# Side-chain replacements in a nanobody against a helix-turn-helix protein

The target is a sigma factor-like helix-turn-helix DNA-binding protein from *Candidatus* Binatus sp., possibly just one domain of it. The binder is a 122-residue nanobody, and each chain is numbered sequentially.

Target sequence: MKRQLNARKSTLPDVNHREDEARQLLAALPSQEQRIVRMRFGIDSEDYAVKEVARVLGISEAEVRTVEDKFLGRFRQTGPT

Starting nanobody: QVQLVESGGGSVQPGGSLRLSCVVSGYLSGNSVLGWFRQVPGKGLEWVSGIIRFDDGPYYADSVKGRFTISQDNAKNTVYLQMNSLKPEDTAMYYCAARHFLGSYSSSYSYWGKGTQVTVSS

Here is the predicted structure of the unmutated complex.
């Protein structure tokens, strides 16, 4: 552990805090909304267009856009840190 | 598929300026993180600056804040690093790199350029 905290840690990128914030926001969404965001952003998969997410999940394109806009709006309100 | 090509390196005197470019070819989604890294021979990689493509919040290492500016031109699929007030300690090979936002826990970048040399000497 102590050896891992040395020079390598100090030279690594620090955008991880923004990603940690995004993960917390994502985890606070209902499960279906989490699926929508994961598909739209390509989290652990390829990204999907709004129409394709709507088709795969059996929901309207408007619902996909509403969820995405809610997530992005919240994410932008947290930054910058 | 995705290729990153850096350019704009060179030799300058202390206090000089250089502008690095990173041209992205192939598909890189709008949810990507682009970063500039630098390496002095025999030392580890140092993160210099980064941008989340869908967010306007550029990020900088403390050692370069106020001197370097990252920006992007989406029409040219290019990310820039404007380097002002250069110091001898900025001498390094500079790399452009990309990864997906929220792709993994580590800050592992999946795509790397071959680098462009920046040399600051009197």
């Amino acid at each position: 552990m102590k050896r891992q905290l040395n020079a390598r840690k100090s030279t690594l990128p620090d955008v991880n805090h923004r990603e940690d914030e995004a993960r917390q926001l994502l985890a606070a969404l209902p499960s279906q909304e989490q699926r929508i965001v994961r598909m739209r952003f390509g989290i652990d998969s390829e990204d999907y267009a709004v129409k394709e997410v709507a088709r795969v999940l059996g929901i309207s394109e408007a619902e996909v856009r509403t969820v995405e806009d809610k997530f992005l709006g919240r994410f932008r309100q947290t930054g910058p840190t | 598929q995705v290729q990153l090509v850096e350019s704009g390196g060179g030799s300058v005197q202390p206090g000089g300026s250089l502008r690095l470019s990173c041209v992205v070819s192939g598909y890189l989604s709008g949810n990507s993180v682009l970063g500039w890294f630098r390496q002095v021979p025999g030392k580890g990689l140092e993160w210099v600056s980064g941008i989340i493509r869908f967010d306007d919040g550029p990020y900088y290492a403390d050692s370069v804040k106020g001197r370097f500016t990252i920006s992007q031109d989406n029409a040219k699929n290019t990310v820039y690093l404007q380097m002002n007030s250069l110091k001898p300690e900025d001498t390094a090979m500079y790399y452009c790199a990309a990864r997906h936002f929220l792709g993994s826990y580590s800050s592992s970048y999946s795509y790397w350029g071959k680098g462009t040399q920046v040399t600051v000497s009197s």

The site combines the target's loop from Leu12 to Val15, the charged helix residues Arg18, Glu19 and Arg23, and a hydrophobic patch of Phe41, Leu72 and Phe75. The nanobody meets it with its framework and all three binding loops, CDR1 to CDR3.

All structures and binding changes here are computed predictions, not laboratory measurements. Each round modifies the best design so far and is compared with it.

## Round 1: Leu102 to Arg and Ser107 to Tyr

If Leu102 becomes Arg and Ser107 becomes Tyr, both in CDR3, the nanobody is predicted to bind worse. Leu102 originally nestles against the target's Glu19, Ala22, Arg23 and Ile43, while Ser107 only grazes target Asn16. A positive charge may suit that partly hydrophobic niche poorly, but the variant cannot be placed reliably and neither replacement is isolated.

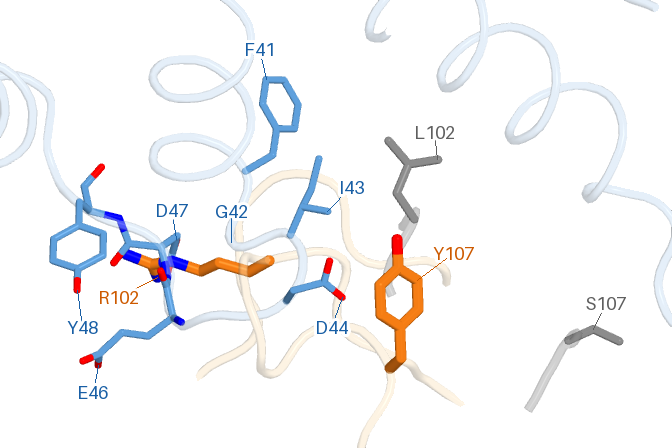
Leu102 to Arg and Ser107 to Tyr, overlaid on the earlier pose near target Phe41, Ile43 and Asp44, with old side chains gray, new ones orange and target residues blue. Dashes in these pictures mark polar contacts in a single prediction; the text follows the consensus of the predictions, so the two can differ.

## Round 2: Leu102 to Val

Carrying Leu102 to Val alone, the nanobody forms a weaker predicted interaction. Its position is again uncertain. Valine is hydrophobic but shorter, so leucine's reach toward target Ala22 and Ile43 probably matters too.

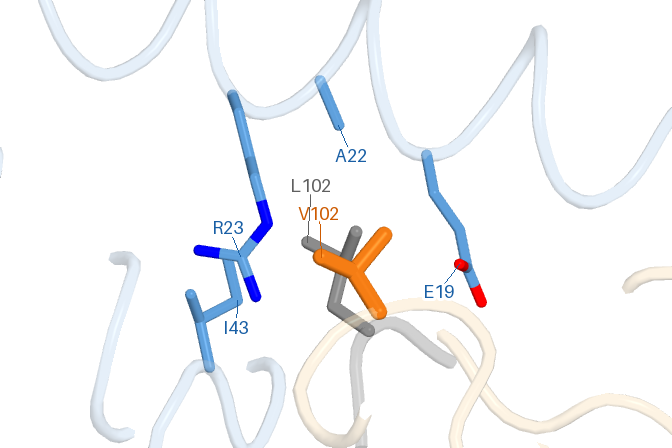
Leu102 to Val beside target Glu19, Ala22, Arg23 and Ile43.

## Round 3: Tyr27 to Phe

Against the best design so far, the CDR1 variant Tyr27 to Phe roughly ties on predicted affinity. Removing the hydroxyl removes a hydrogen bond to target Asp47, and binder Asn31 loses its bond to the backbone of target Phe41. Both bonds appear dispensable here, but without a gain, Tyr27 stays.

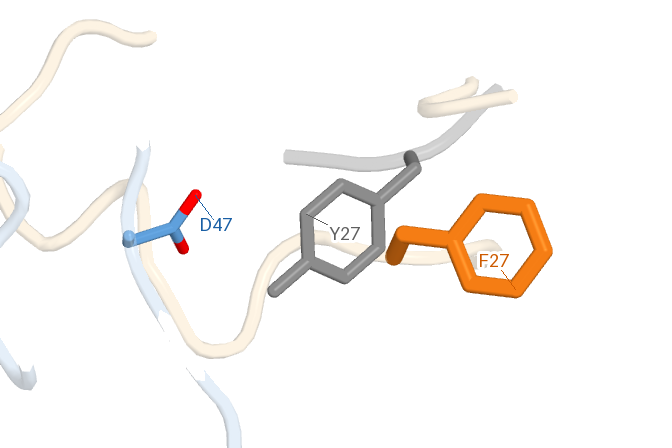
Tyr27 to Phe beside target Asp47.

## Round 4: Ser107 to Asp

With Ser107 to Asp, predicted affinity increases. Where serine only brushed target Asn16, aspartate makes a backbone-to-backbone hydrogen bond with target Lys9. The nanobody shifts: its Phe101 gains packing on target Arg18, its Arg99 comes against the like-charged Lys9, and its Leu102 loses a backbone bond to target Glu19.

Since the new bond uses no side-chain atoms, the benefit may come from the altered pose more than the added charge. Asp107 is carried forward.

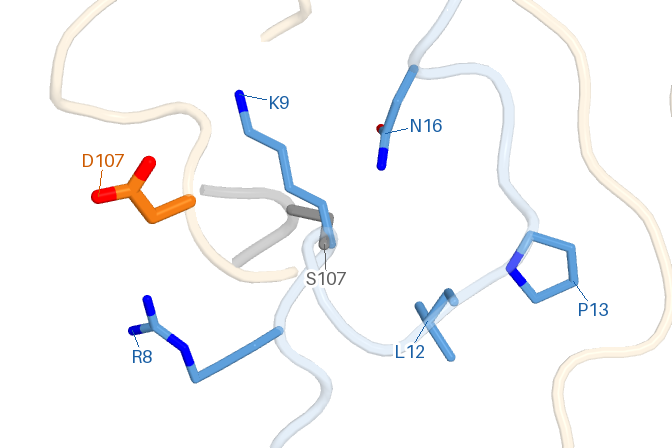
Ser107 to Asp near target Arg8, Lys9 and Asn16.

## Round 5: Ser104 to Gly and Tyr105 to Gly

Replacing both Ser104 and Tyr105 in CDR3 with Gly sends predicted binding down. Ser104 loses its backbone and side-chain hydrogen bonds to target Asp44, leaving a glycine that skims target Arg23. Position 105 loses its packing on target Ser45. Either loss, or a floppier loop, could be responsible.

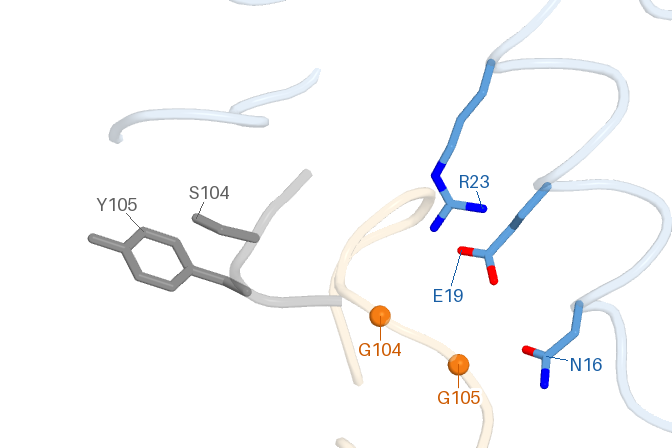
Ser104 to Gly and Tyr105 to Gly near target Asn16, Glu19 and Arg23, with the old binder overlaid on the new pose.

## Round 6: Tyr109 to Thr

The CDR3 variant Tyr109 to Thr is predicted to be a much weaker binder. Tyrosine lies against the target's Ala7, Leu12 and Asp14, hydrogen bonding to Asp14 and, through its backbone, to Ala7. The variant has no dependable pose. Threonine retains a hydroxyl but probably lacks the length and surface to span this loop.

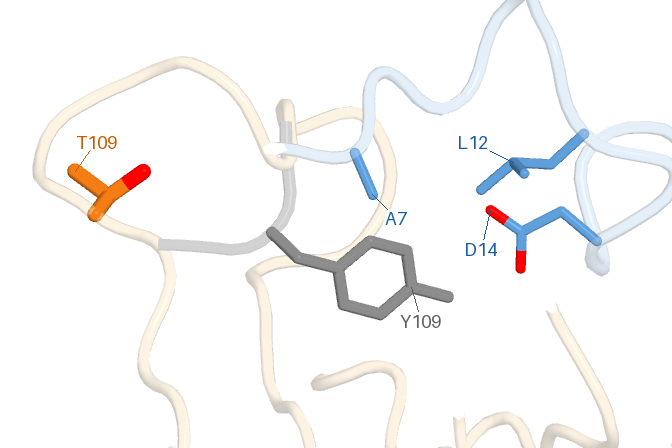
Tyr109 to Thr, overlaid on the earlier pose beside target Ala7, Leu12 and Asp14.

## Round 7: Arg99 to Gly and Ser106 to Gly

If Arg99 and Ser106 in CDR3 both become Gly, the nanobody is expected to bind far worse. Arg99 forms salt bridges with target Asp14 and Glu19, and Ser106 hydrogen bonds to target Lys9. Glycine can supply neither side-chain interaction, and no clear pose emerges. The salt bridges are plausibly the larger loss, though the pair cannot show this.

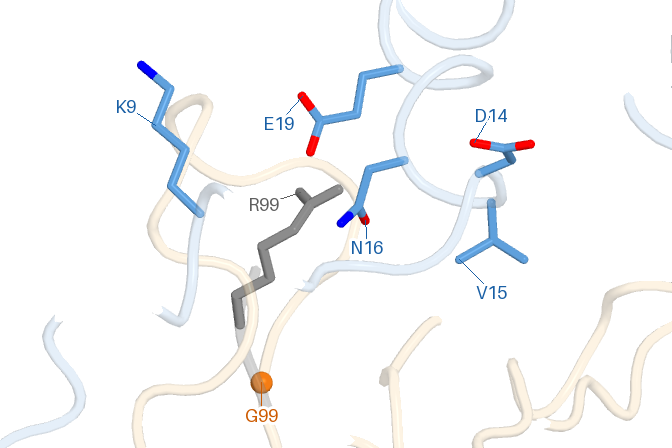
Arg99 to Gly near target Lys9, Asp14 and Glu19.

## Round 8: Tyr109 to Asp

Carrying Tyr109 to Asp, the nanobody makes a far weaker predicted interaction, with an uncertain placement. Aspartate would bring a negative charge near target Asp14. Neutral threonine also fares badly, however, so losing tyrosine's ring and reach is the likelier shared cause.

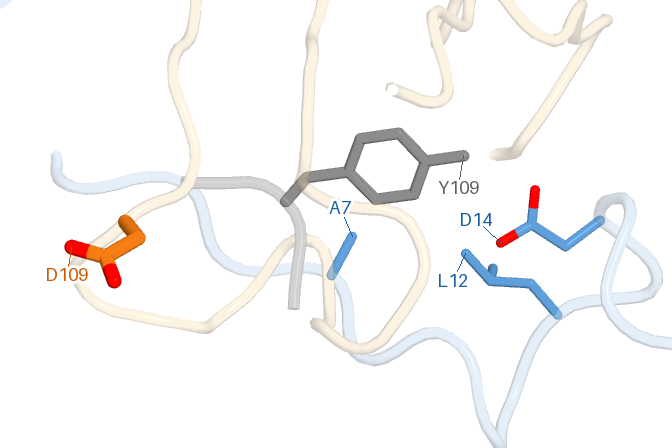
Tyr109 to Asp, overlaid on the earlier pose beside target Ala7, Leu12 and Asp14.

## Round 9: Asn31 to Pro and Tyr105 to Ser

Against the best design so far, the variant with Asn31 to Pro and Tyr105 to Ser loses on predicted affinity. Asn31 in CDR1 rests on target Phe41, and Tyr105 on target Ser45. Proline may distort CDR1, while serine offers less packing surface than tyrosine. The new pose is too doubtful to tell which matters.

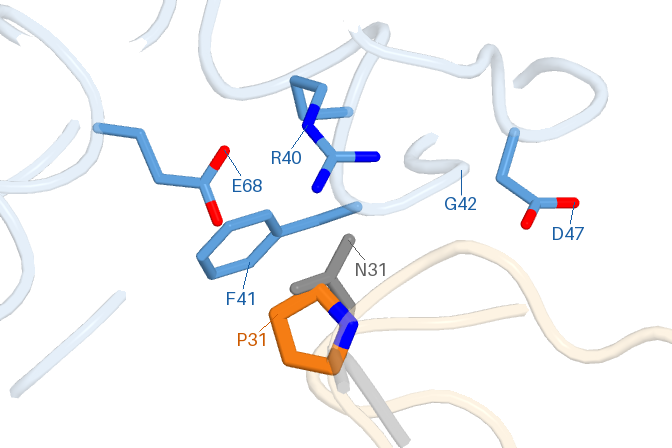
Asn31 to Pro near target Arg40, Phe41 and Gly42.

## Round 10: Tyr59 to Met

With Tyr59 to Met in CDR2, predicted affinity is roughly maintained. Tyrosine packs against target Val15, whereas the flexible methionine settles on target Asp14 and His17. One contact seems to compensate for the other, and Tyr59 is retained.

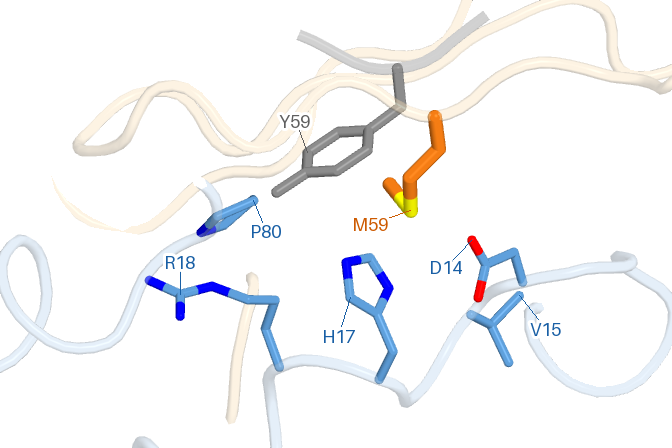
Tyr59 to Met among target Asp14, Val15, His17 and Arg18.

## Round 11: Phe101 to Leu and Tyr109 to Thr

Phe101 to Leu with Tyr109 to Thr, both in CDR3, sends predicted binding sharply down. Phe101 covers the target's Arg18, Glu19, Ala22 and Phe75, and leucine's fit is unknown because the variant's position is unresolved. Thr109 causes a large drop by itself, so this round says little about position 101.

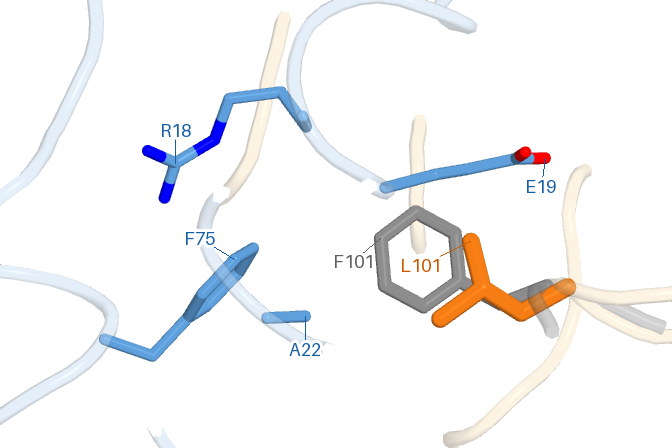
Phe101 to Leu, overlaid on the earlier pose beside target Arg18, Glu19, Ala22 and Phe75.

## Round 12: Val33 to Pro

The CDR1 variant Val33 to Pro is a much weaker binder in the prediction. Valine makes a hydrophobic contact with target Val15, and the variant finds no reliable placement. Proline is similar in size but restricts the backbone and lacks an amide hydrogen, so it may disturb the loop's shape.

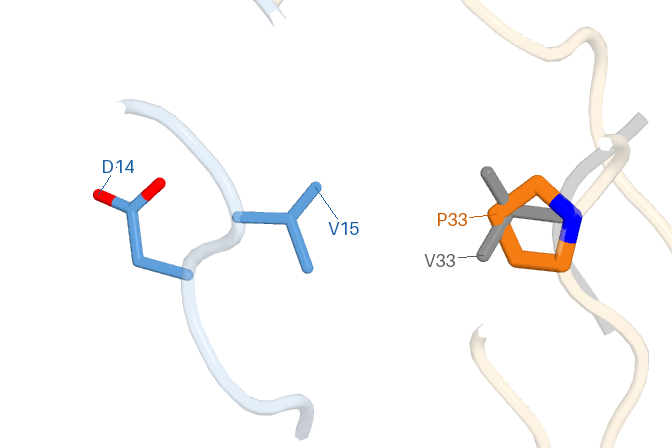
Val33 to Pro beside target Asp14 and Val15.

## Round 13: Gly30 to Trp and Phe54 to Leu

If Gly30 in CDR1 becomes Trp and Phe54 in CDR2 becomes Leu, the nanobody is predicted to bind better. Glycine has no lasting contact, whereas tryptophan packs on target Phe41. Leucine preserves phenylalanine's contacts with the target's Phe41, Leu72 and Phe75, plus its backbone bond to target Arg76. Binder Asn31 trades packing on Phe41 for a backbone-to-backbone bond with it and packing on target Gly42.

Fuller coverage of the hydrophobic patch is a plausible reason, though neither replacement is tested alone. Both are carried forward.

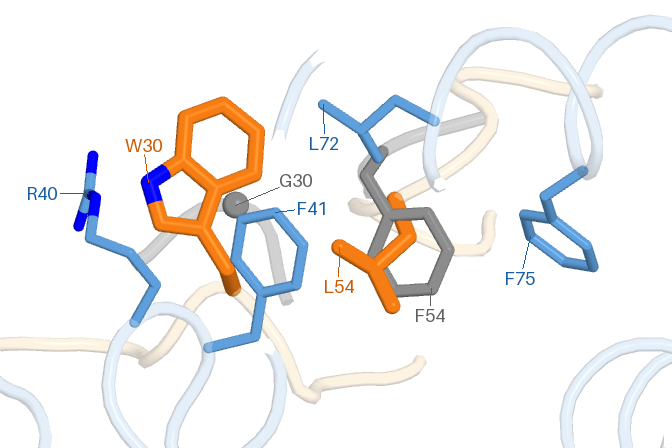
Gly30 to Trp and Phe54 to Leu around target Phe41, Leu72 and Phe75.

## Round 14: Gly103 to Arg and Ser104 to Pro

Carrying Gly103 to Arg and Ser104 to Pro in CDR3, the nanobody forms a far weaker predicted interaction. Gly103 hardly reaches target Asp44, while arginine gains a salt bridge with target Glu46. Proline, however, only leans on Asp44 and cannot donate serine's hydrogen bonds. Binder Asn31 also loses its backbone bond to target Phe41 and its packing on target Gly42 and Ile43. These losses apparently outweigh the new salt bridge.

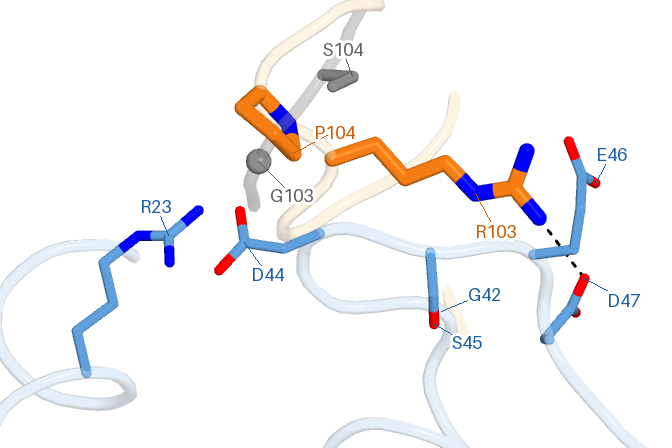
Gly103 to Arg and Ser104 to Pro near target Asp44, Ser45 and Glu46.

## Round 15: Ser29 to Gly and Asp107 to Gly

Against the best design so far, the variant with Ser29 to Gly and Asp107 to Gly wins on predicted affinity. Position 29 in CDR1 only grazes target Asp47 before and after. Gly107 gives up the backbone bond to target Lys9 and just brushes that loop. Binder Ser106 and Tyr109 also lose backbone bonds, to target Lys9 and Ala7 respectively.

The contacts do not explain the gain, although glycine might relieve loop strain. Both replacements are kept.

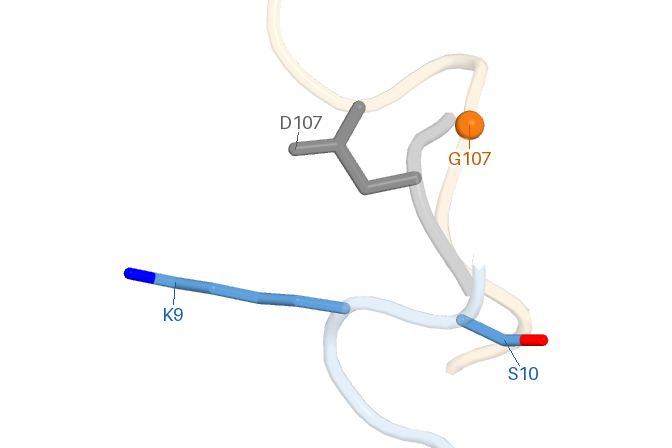
Asp107 to Gly beside target Lys9 and Ser10.

## Round 16: Arg99 to Glu

With Arg99 to Glu, predicted affinity decreases steeply. The salt bridges to target Asp14 and Glu19 disappear, and glutamate makes only glancing contact with target Lys9. The nanobody shifts, losing hydrogen bonds from its Asn31 to target Phe41 and its Ser104 to target Asp44. Together with round 7, this suggests that the acidic pair needs a positive partner.

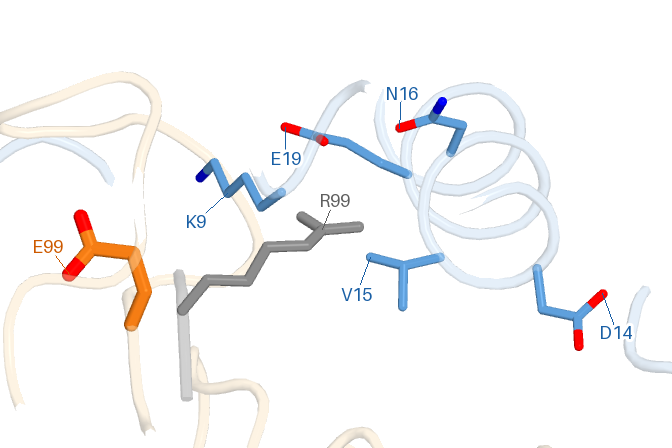
Arg99 to Glu near target Lys9, Asp14 and Glu19.

## The resulting design

The best design overall comes from round 15 and differs from the start at Gly29, Trp30, Leu54 and Gly107. It is predicted to bind far better than the starting nanobody, with moderate confidence in the modelled interface.

Final nanobody: QVQLVESGGGSVQPGGSLRLSCVVSGYLGWNSVLGWFRQVPGKGLEWVSGIIRLDDGPYYADSVKGRFTISQDNAKNTVYLQMNSLKPEDTAMYYCAARHFLGSYSGSYSYWGKGTQVTVSS

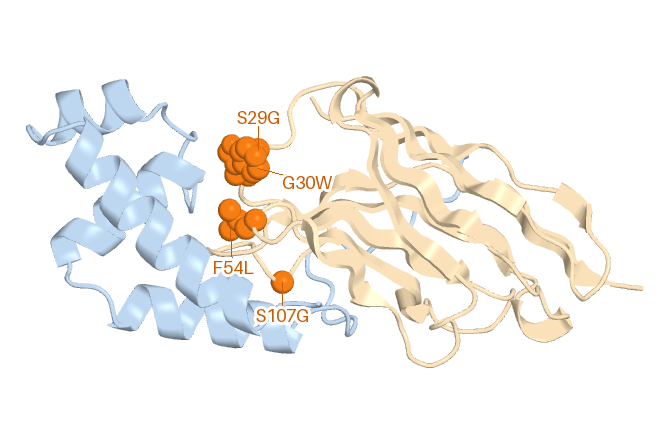
The final complex, with the target pale blue, the binder pale orange and side chains that differ from the start as orange spheres.

## What this target wants from a binder

The predictions favor a positive Arg99 between target Asp14 and Glu19, a long aromatic Tyr109 against Asp14, Leu102 reaching target Ala22 and Ile43, and Val33 on target Val15. They also favor hydrophobic cover for target Phe41 and Phe75, supplied by Trp30 and Leu54 alongside Phe101. Ser104 appears useful as a hydrogen-bond donor to target Asp44, though it is only replaced in pairs.

Binder positions 27 and 59 tolerate the substitutes tried, and position 107 does well with Asp or, alongside Gly29, with Gly. The predictions argue against reversing the charge at 99, shortening 102 or 109, and placing proline at 33. Proline at 31 or 104 and the loss of Tyr105 are also suspect, on the weaker evidence of paired replacements.